Side-chain replacements in a minibinder against a Dietzia DUF3846 protein

The target is a DUF3846 domain-containing protein from Dietzia. Its binding site is a mostly helical surface, with nonpolar residues lying between an arginine-rich stretch and several acidic side chains.

Target sequence: MSNQATALVIAVDGTTWPVETQPHIHDLEDIYPLIGARRAEVLPVNPSLNRRPGPRLAAVLNGMALDFWYGRMSAYERPRNMAATVLAQALGADNAVLHGPVVLQAGNPETGDSLPLSAEALTLLQNEVGVITSIPEIVDGITESITAFHARGEDQS

Starting binder, with 66 residues and three helices: SIEDIVDALILLLNFVSNNFPEKPKDKSVSKMIEVLIDISEELVKSPDLTEEEREDFEEFIKKYKQ

A model of the two together, with the target as the first chain:
Amino acid sequence: MSNQATALVIAVDGTTWPVETQPHIHDLEDIYPLIGARRAEVLPVNPSLNRRPGPRLAAVLNGMALDFWYGRMSAYERPRNMAATVLAQALGADNAVLHGPVVLQAGNPETGDSLPLSAEALTLLQNEVGVITSIPEIVDGITESITAFHARGEDQS
Amino acid sequence: SIEDIVDALILLLNFVSNNFPEKPKDKSVSKMIEVLIDISEELVKSPDLTEEEREDFEEFIKKYKQ
């Protein structure tokens, strides 16, 4: 009847698409080709504990964390992921700058288990990336903001 | 929907507010803030906003337009 997507890919250029994962796999082999790397890192962000998320995204996540999966590589070897960085920082991951393709999954904050994103969550997240990437003046300003923020973060203890 | 776009815009306003406590000097960042102010000023007129959403847009305008 319906095909429930379980994760969202955010490409470096802001393109997004849902992907399905197999429900009984506990390894990261599905993640590696999506992030284009042989080593993966996760940045779990819990909006209910941190910054002021948008009220609809907070309601749709309903207590779940968002897990940002990305490749563990030198920042100098991979381009910045502007949309993923804005999402992460707005949800409370202060100072995070993400590079390369990023994969979003939901996460159980009590167990750490990866969980599928609901259809509502996928729609809202794709819309948020769409707004972030659609207006040139906003794209330019975000790009400079991330550059300026990164420079300040290097000097802070 | 409008509600979905509003949610995404509030997220952007929070990103900007968190990164720039004062009005920035950078030309590109200032231009983005001006666009976001213009959008915020149009949206605060909408009867479809909640009071919380309206407050978020009004607070952004007040912080940077002065």

All structures and binding effects here are computational predictions, and none was measured in an experiment. Each trial alters the parent sequence, meaning the best binder so far, and is compared with it. Replacements always refer to the binder.

Trial 1. Is N18V/D26K harmful or helpful? Binder N18, in helix 1, grazes target R51, while loop residue D26 lies against the similarly charged target E144. Result: Helpful, by prediction, and both replacements are kept. V18 rests against target R51 and D94, and K26 stays beside target E144. Closer packing or relief of charge repulsion could explain the gain, but the trial does not separate them.

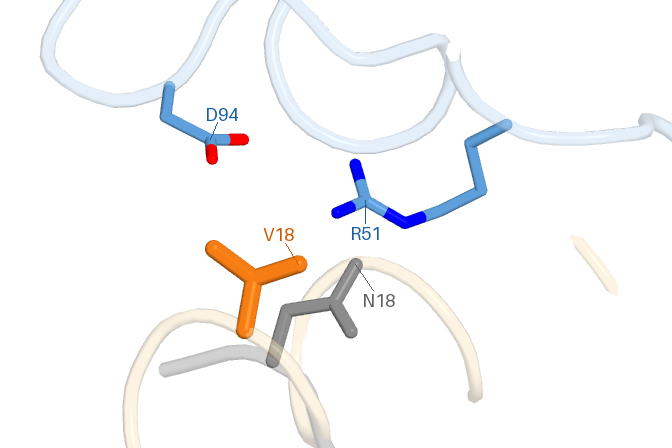
N18V beside target R51 and D94, with the old side chain gray, the new one orange and target residues blue. In every panel, a dashed line is a polar contact in that particular model; a bond that most other predictions lack is treated as absent in the text.

Trial 2. Does M32I/E52R disrupt association with the target? M32, in helix 2, lies on target I138 and G141, and E52, in helix 3, forms a salt bridge with target R52. Result: Yes, predicted association is severely disrupted, and the parent sequence stays. No reliable bound arrangement emerges. Branched isoleucine may fit poorly where flexible methionine lay, and the new arginine may repel target R52.

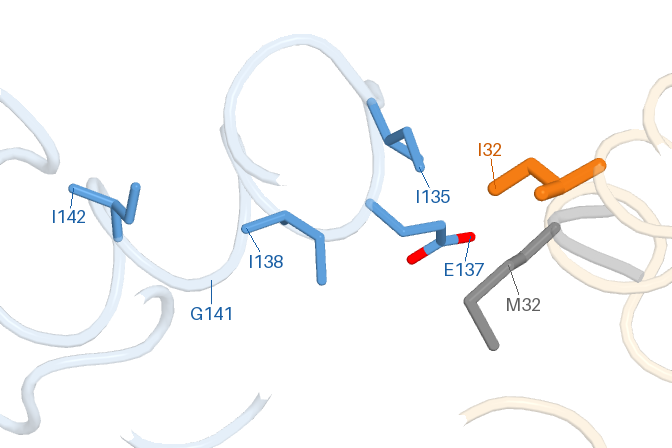
M32I with target I138, G141 and I142.

Trial 3. After E3Q/D7T/E52D/E53L, does the binder attach better? In helix 1, E3 touches target R56, and D7 hydrogen-bonds to the backbone of target R56 and L57. In helix 3, E52 pairs with target R52 and E53 touches target P55. Result: No, it is predicted to attach far less well, and the set is dropped. Q3 and T7 only brush the target, while D52 and L53 make no lasting contact. Removing or shortening these acidic side chains probably loosens the hold on the arginine-rich stretch.

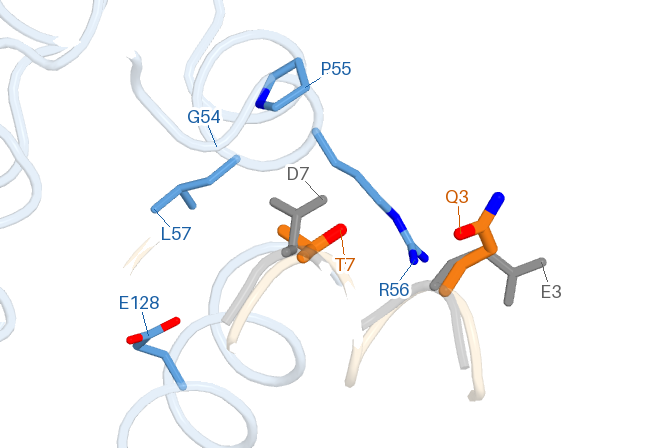
D7T and E3Q with target R56, L57 and E128.

Trial 4. Would V6T/P21K count as affinity-maturing? Neither V6, in helix 1, nor P21, in the following loop, touches the target consistently. Result: Yes, predicted affinity improves, and both are carried forward. The new residues also stay off the target, so their contacts do not explain the gain. Elsewhere, binder D7 and K26 gain salt bridges to target R56 and E144 respectively, although D7 loses its hydrogen bond to the R56 backbone.

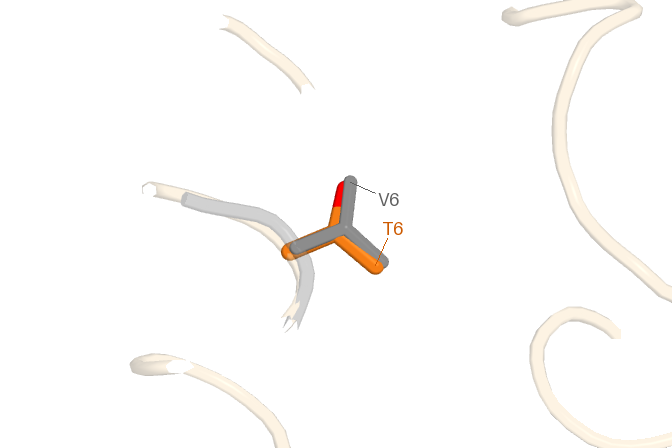
V6T, with no target residue near enough to be drawn.

Trial 5. Is binding better after D7N/F15N, or not? D7 pairs with target R56, and F15, further along helix 1, nestles against target V86, Q89, I142 and S145. Result: Not better; predicted binding is far worse, and the pair is discarded. The binder cannot be placed with confidence. Asparagine removes the charge at one position and a broad nonpolar surface at the other, and either loss could matter.

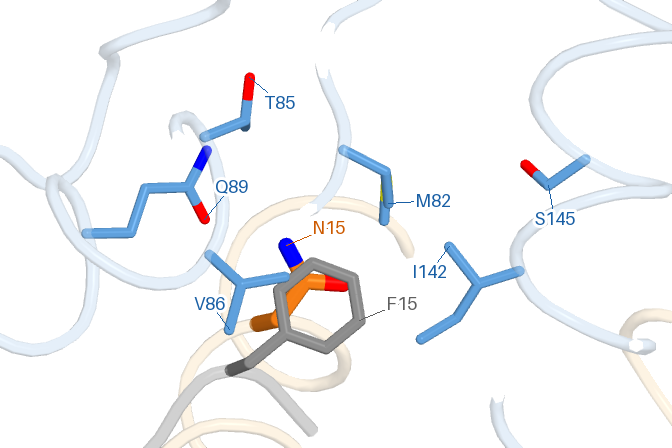
F15N among target V86, Q89, I142 and S145.

Trial 6. Does S28K/I39M leave binding better or worse? Both positions are in helix 2, where S28 touches target D140 and I39 just reaches target I135 and I138. Result: Better, as computed, and this becomes the parent sequence. K28 contacts target D140 and E144, with a backbone hydrogen bond to the latter, and M39 settles on target I135. Binder K26 loses its salt bridge. Lysine plausibly suits the acidic patch and methionine may reach further, but neither is tested alone.

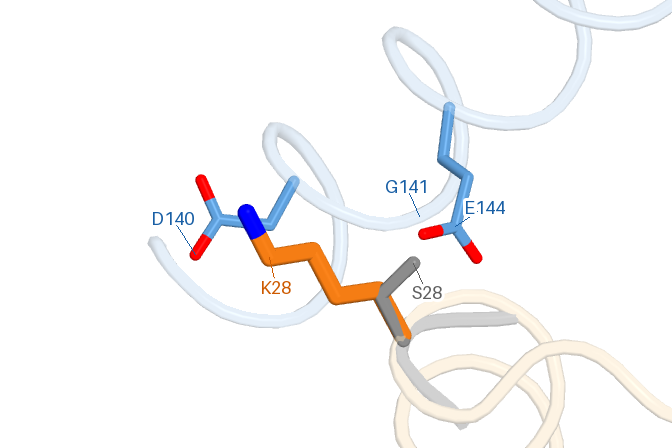
S28K beside target D140, G141 and E144.

Trial 7. Is K23N/V29F harmful or helpful? Loop residue K23 has no regular target partner, while V29, in helix 2, touches target E144 and shares a backbone hydrogen bond with it. Result: Very harmful, by prediction, so neither is kept. N23 stays clear, and F29 meets target M82 instead of E144. Binder L11 and L12 lose their respective contacts with target L87 and I138, suggesting that the bulky ring disturbs the wider fit.

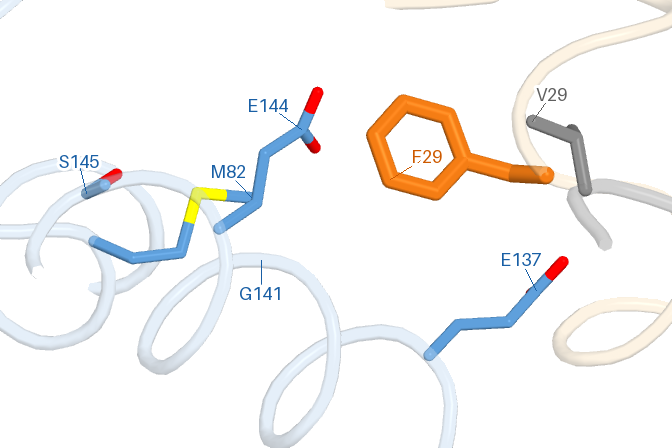
V29F with target M82, G141 and E144.

Trial 8. Does N19Q/V29F disrupt association? N19, at the end of helix 1, hydrogen-bonds to target Q89 and touches target F149, while V29 lies against target E144. Result: Yes, modelled association suffers greatly, and the parent sequence stands. Q19 keeps the bond to target Q89, but F29 meets target M82 and E137. The binder shifts, and its D7 loses the salt bridge to target R56. V29F, shared with trial 7, is the likelier cause.

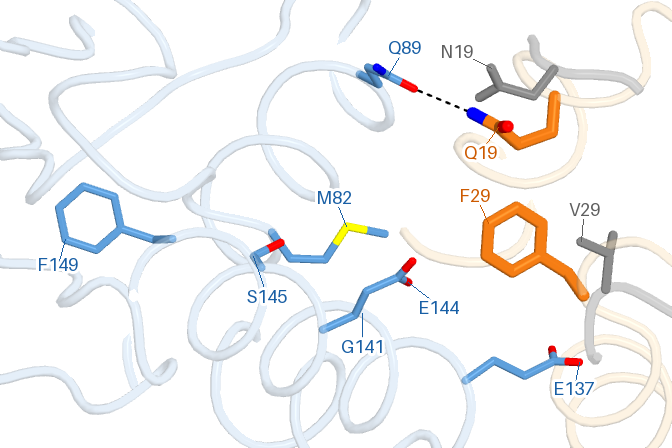
V29F and N19Q with target M82, Q89, E137 and E144.

Trial 9. After F15L/F20N, does the binder attach better? F15 sits against target V86, Q89 and I142, and loop residue F20 against target S145. Result: No, it is expected to attach much less well, and the pair is rejected. No dependable complex is predicted. Leucine is nonpolar but may not fill the space of the F15 ring, though losing F20 could also be responsible.

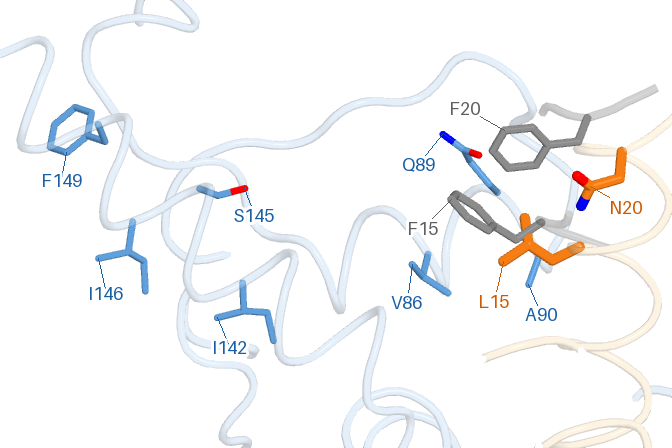
F15L and F20N with target V86, Q89, I142 and S145.

Trial 10. Would K23N/T50I count as affinity-maturing? Both are loop positions without lasting target contact. Result: No, predicted affinity stays about flat, and the parent sequence is retained. N23 remains off the target and I50 only skims target P55. The apparent tolerance of K23N points further toward V29F as the problem in trial 7.

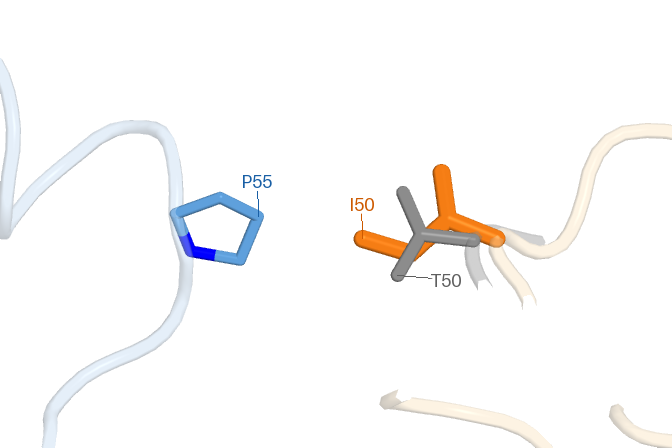
T50I near target P55.

Trial 11. Is binding better after M32Q/V35N, or not? Along helix 2, M32 covers target I138, G141 and I142, and V35 meets target E137 and I138. Result: Not better; computed binding is much worse, and both are dropped. The binder's placement becomes uncertain. Polar amides probably make poor partners for this largely nonpolar patch, since burying them sacrifices hydrogen bonds to water.

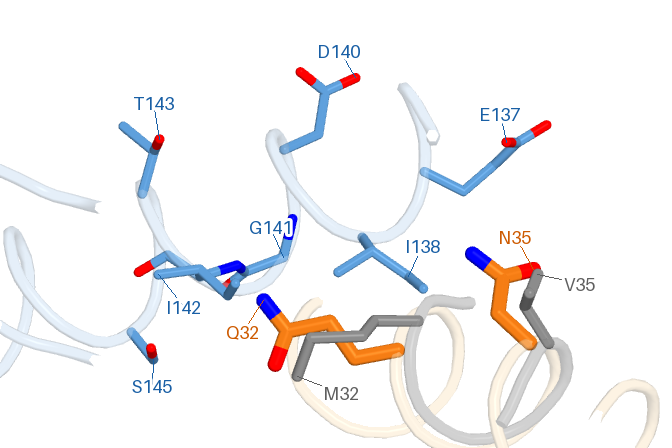
M32Q and V35N, overlaid on the parent's pose, with target E137, I138, G141 and I142.

Trial 12. Does I5G/D7N/V29K/K31T leave binding better or worse? In helix 1, I5 grazes target V131 and D7 pairs with target R56. In helix 2, V29 touches target E144 and K31 touches target E137. Result: Far worse, by prediction, and the set is discarded. N7 hydrogen-bonds to target E128 and the backbone of target P53, R56 and L57, but G5 and K29 make no stable contact and T31 hardly reaches E137. Lost packing, or glycine's tendency to weaken helices, may outweigh the new bonds.

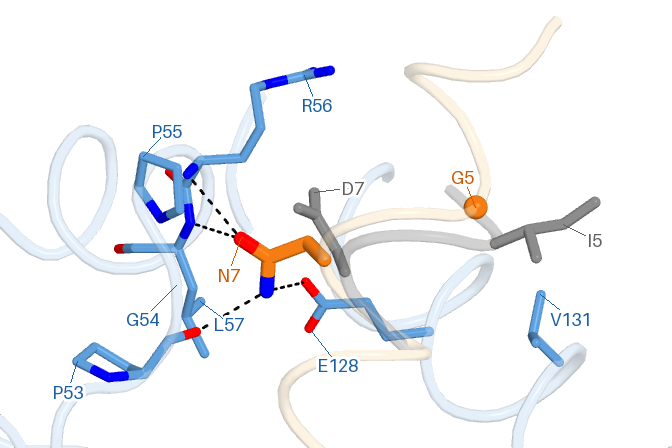
D7N and I5G with target P53, R56, L57, E128 and V131.

Trial 13. Is K26D/V29L harmful or helpful? Binder K26 and V29 both lean on target E144. Result: Neither, apparently; predicted binding is similar, and the parent sequence stays. D26 puts a negative charge near target E144, while L29 contacts target G141, E144 and S145. Position 29 seems to accept a somewhat larger aliphatic side chain. Either the charge at 26 matters little or the two effects cancel.

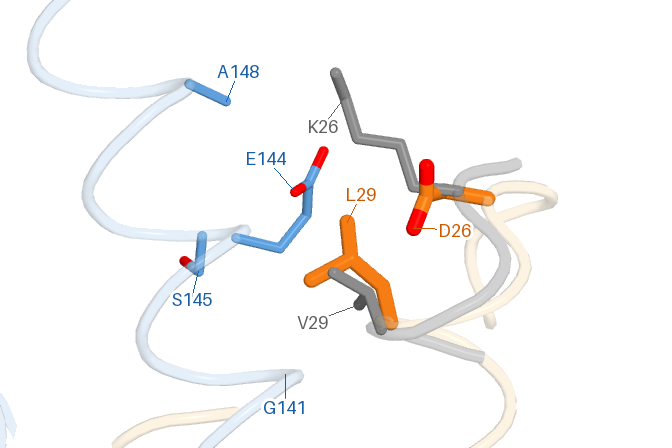
V29L and K26D with target G141, E144 and S145.

Trial 14. Does L13V/K28S/L36M/E42K disrupt association? In helix 2, K28 meets target D140 and E144, and L36 meets target I138. L13 in helix 1 and E42 in helix 2 lack steady target partners. Result: No, predicted association is essentially unaffected, and the set is not adopted. S28 keeps only target D140, and M36 still touches target I138. Lysine at 28 therefore looks dispensable, at least alongside these replacements.

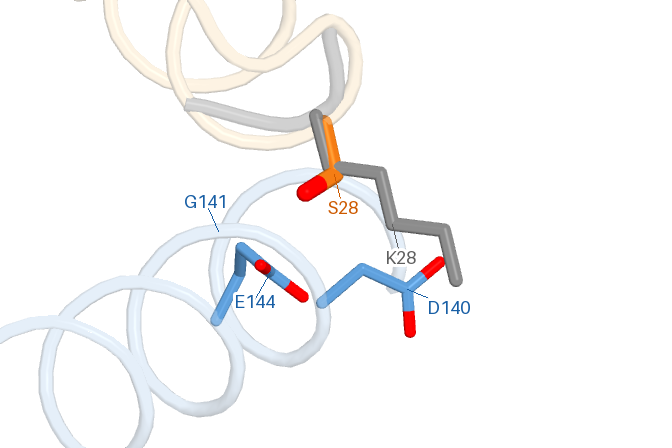
K28S beside target D140, G141 and E144.

Trial 15. After L12F/K27E, does the binder attach better? L12, in helix 1, fits against target I132 and I138, while K27, early in helix 2, brushes target E144. Result: No, modelled attachment is far poorer, and neither is kept. No trustworthy bound structure results. Phenylalanine may crowd a space suited to leucine, and glutamate may be repelled by target E144.

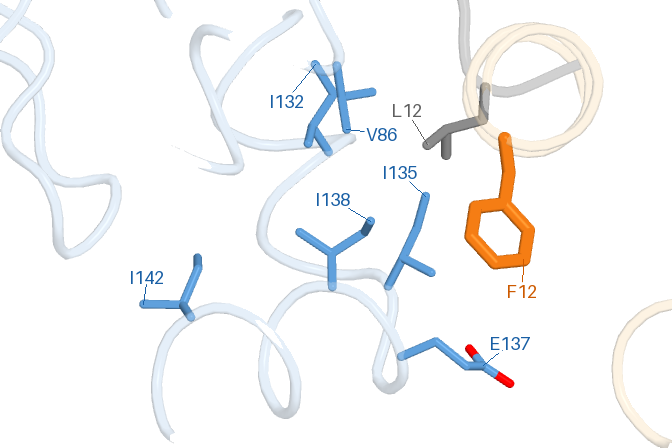
L12F among target I132, I135, I138 and I142.

Trial 16. Would F15M/V35Y count as affinity-maturing? F15 contacts target V86, Q89 and I142, and V35 contacts target E137 and I138. Result: No, predicted affinity erodes sharply, and the parent sequence remains. The complex is too uncertain to show new contacts. Methionine may not replace a flat aromatic face, and tyrosine may be too large for valine's place.

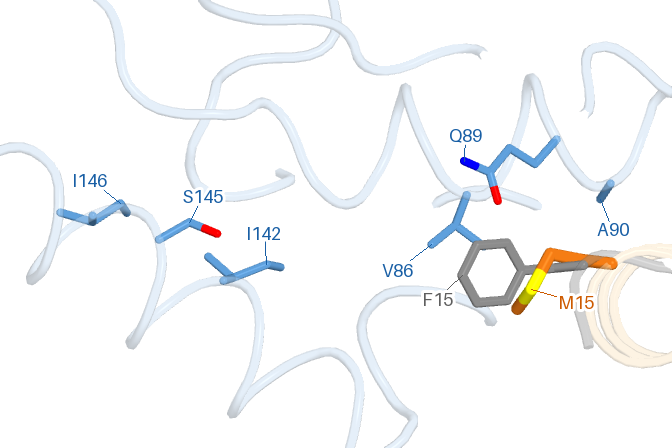
F15M with target V86, Q89 and I142.

Trial 17. Is binding better after F15S/K31D, or not? The F15 ring rests on target V86, Q89 and I142, and K31 lies along target E137. Result: Not better; it is predicted to be far worse, and the pair is set aside. No convincing placement is found. Serine would leave most of the ring's space empty, and aspartate would bring a like charge toward target E137, so both may contribute.

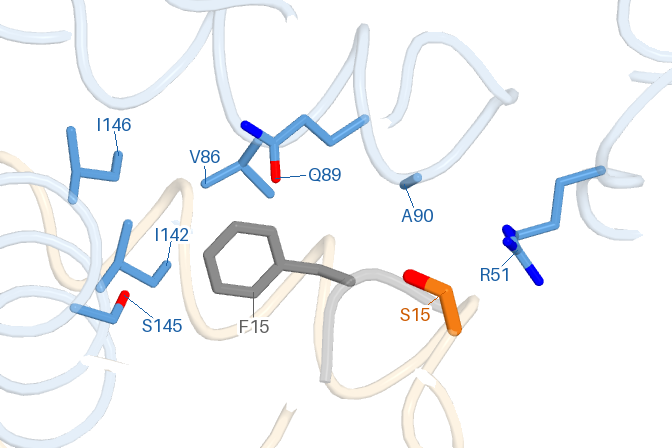
F15S, overlaid on the parent's pose, with target V86, Q89 and I142.

Trial 18. Does V18I/L36I/D38K/V44I leave binding better or worse? V18 touches target R51 and D94, and L36 touches target I138. D38 and V44, both in helix 2, have no persistent target contact. Result: Better, by prediction, and all four are carried forward. I18 and I36 keep the same partners, while K38 and I44 stay off the interface. Binder L11 trades target E128 for I132, possibly a better nonpolar match, but the contacts do not single out a responsible replacement.

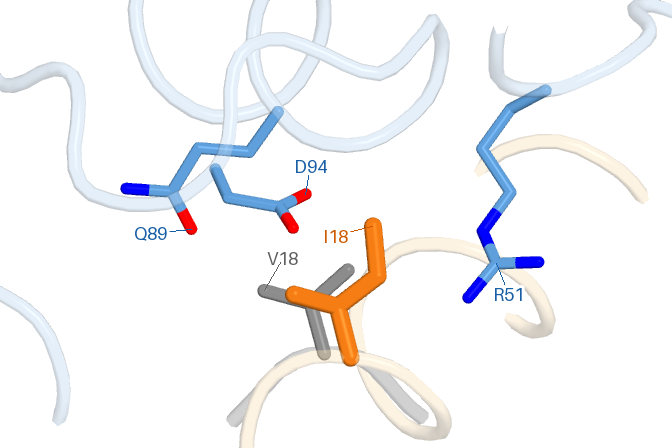
V18I with target R51, Q89 and D94.

Trial 19. Is D7H/M39A harmful or helpful? D7 forms a salt bridge with target R56 while lying near target E128, and M39 rests on target I135. Result: Strongly harmful, as computed, so the parent sequence stands. The binder sits differently, with H7 touching target P53 and hydrogen-bonding to target E128, and A39 only grazing target I142 and I146. The lost charge pair and methionine contact may both have helped position it.

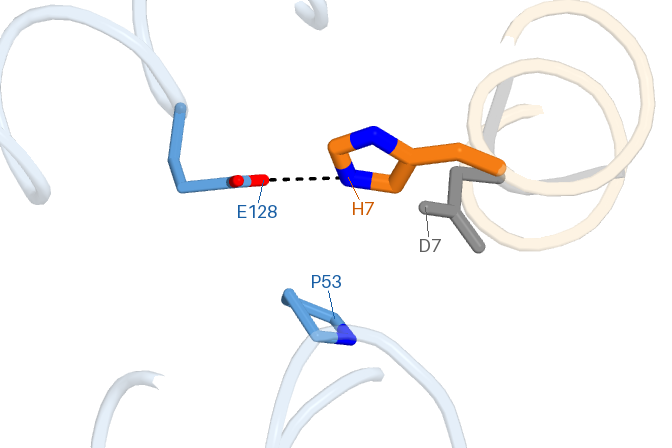
D7H with target P53 and E128, the parent binder overlaid on the variant's pose.

The best design overall comes from trial 18 and is predicted to bind far better than the start. It carries V6T/N18I/P21K/D26K/S28K/L36I/D38K/I39M/V44I, accumulated in trials 1, 4, 6 and 18.

Final sequence: SIEDITDALILLLNFVSINFKEKPKKKKVSKMIEVIIKMSEELIKSPDLTEEEREDFEEFIKKYKQ

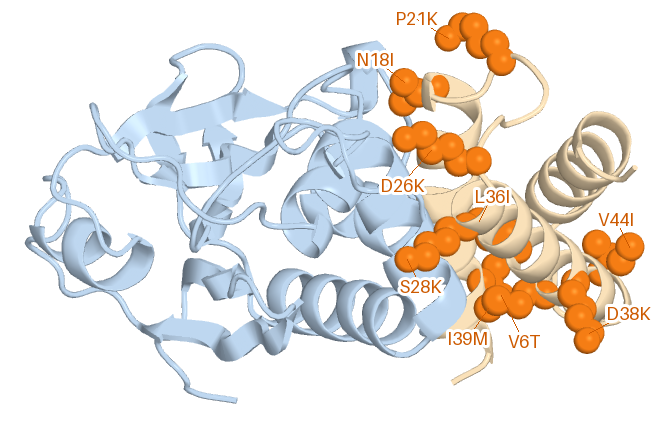
The whole final complex, with the target pale blue, the binder pale orange and side chains that differ from the start as orange spheres.

The predictions favor a nonpolar face shared between two binder helices, although every trial combines replacements, so individual roles are inferred. Helix 1 supplies L11 against target L87, A90, L91 and I132, L12 against target I132 and I138, and aromatic F15 against target V86, Q89 and I142. Helix 2 supplies flexible M32, compact V35 and nonpolar residues at 36 and 39 over the target stretch from I135 to I142. Valine or leucine suits binder position 29, and valine or isoleucine suits position 18.

At the edges, the predictions favor acidic binder residues, notably D7, toward target R52 and R56. They are compatible with lysines toward target E137, D140 and E144, though those at binder positions 26 and 28 do not appear essential. They argue against replacing binder F15 or D7, putting polar side chains at 32 and 35, or adding aromatic bulk at 12, 29 or 35.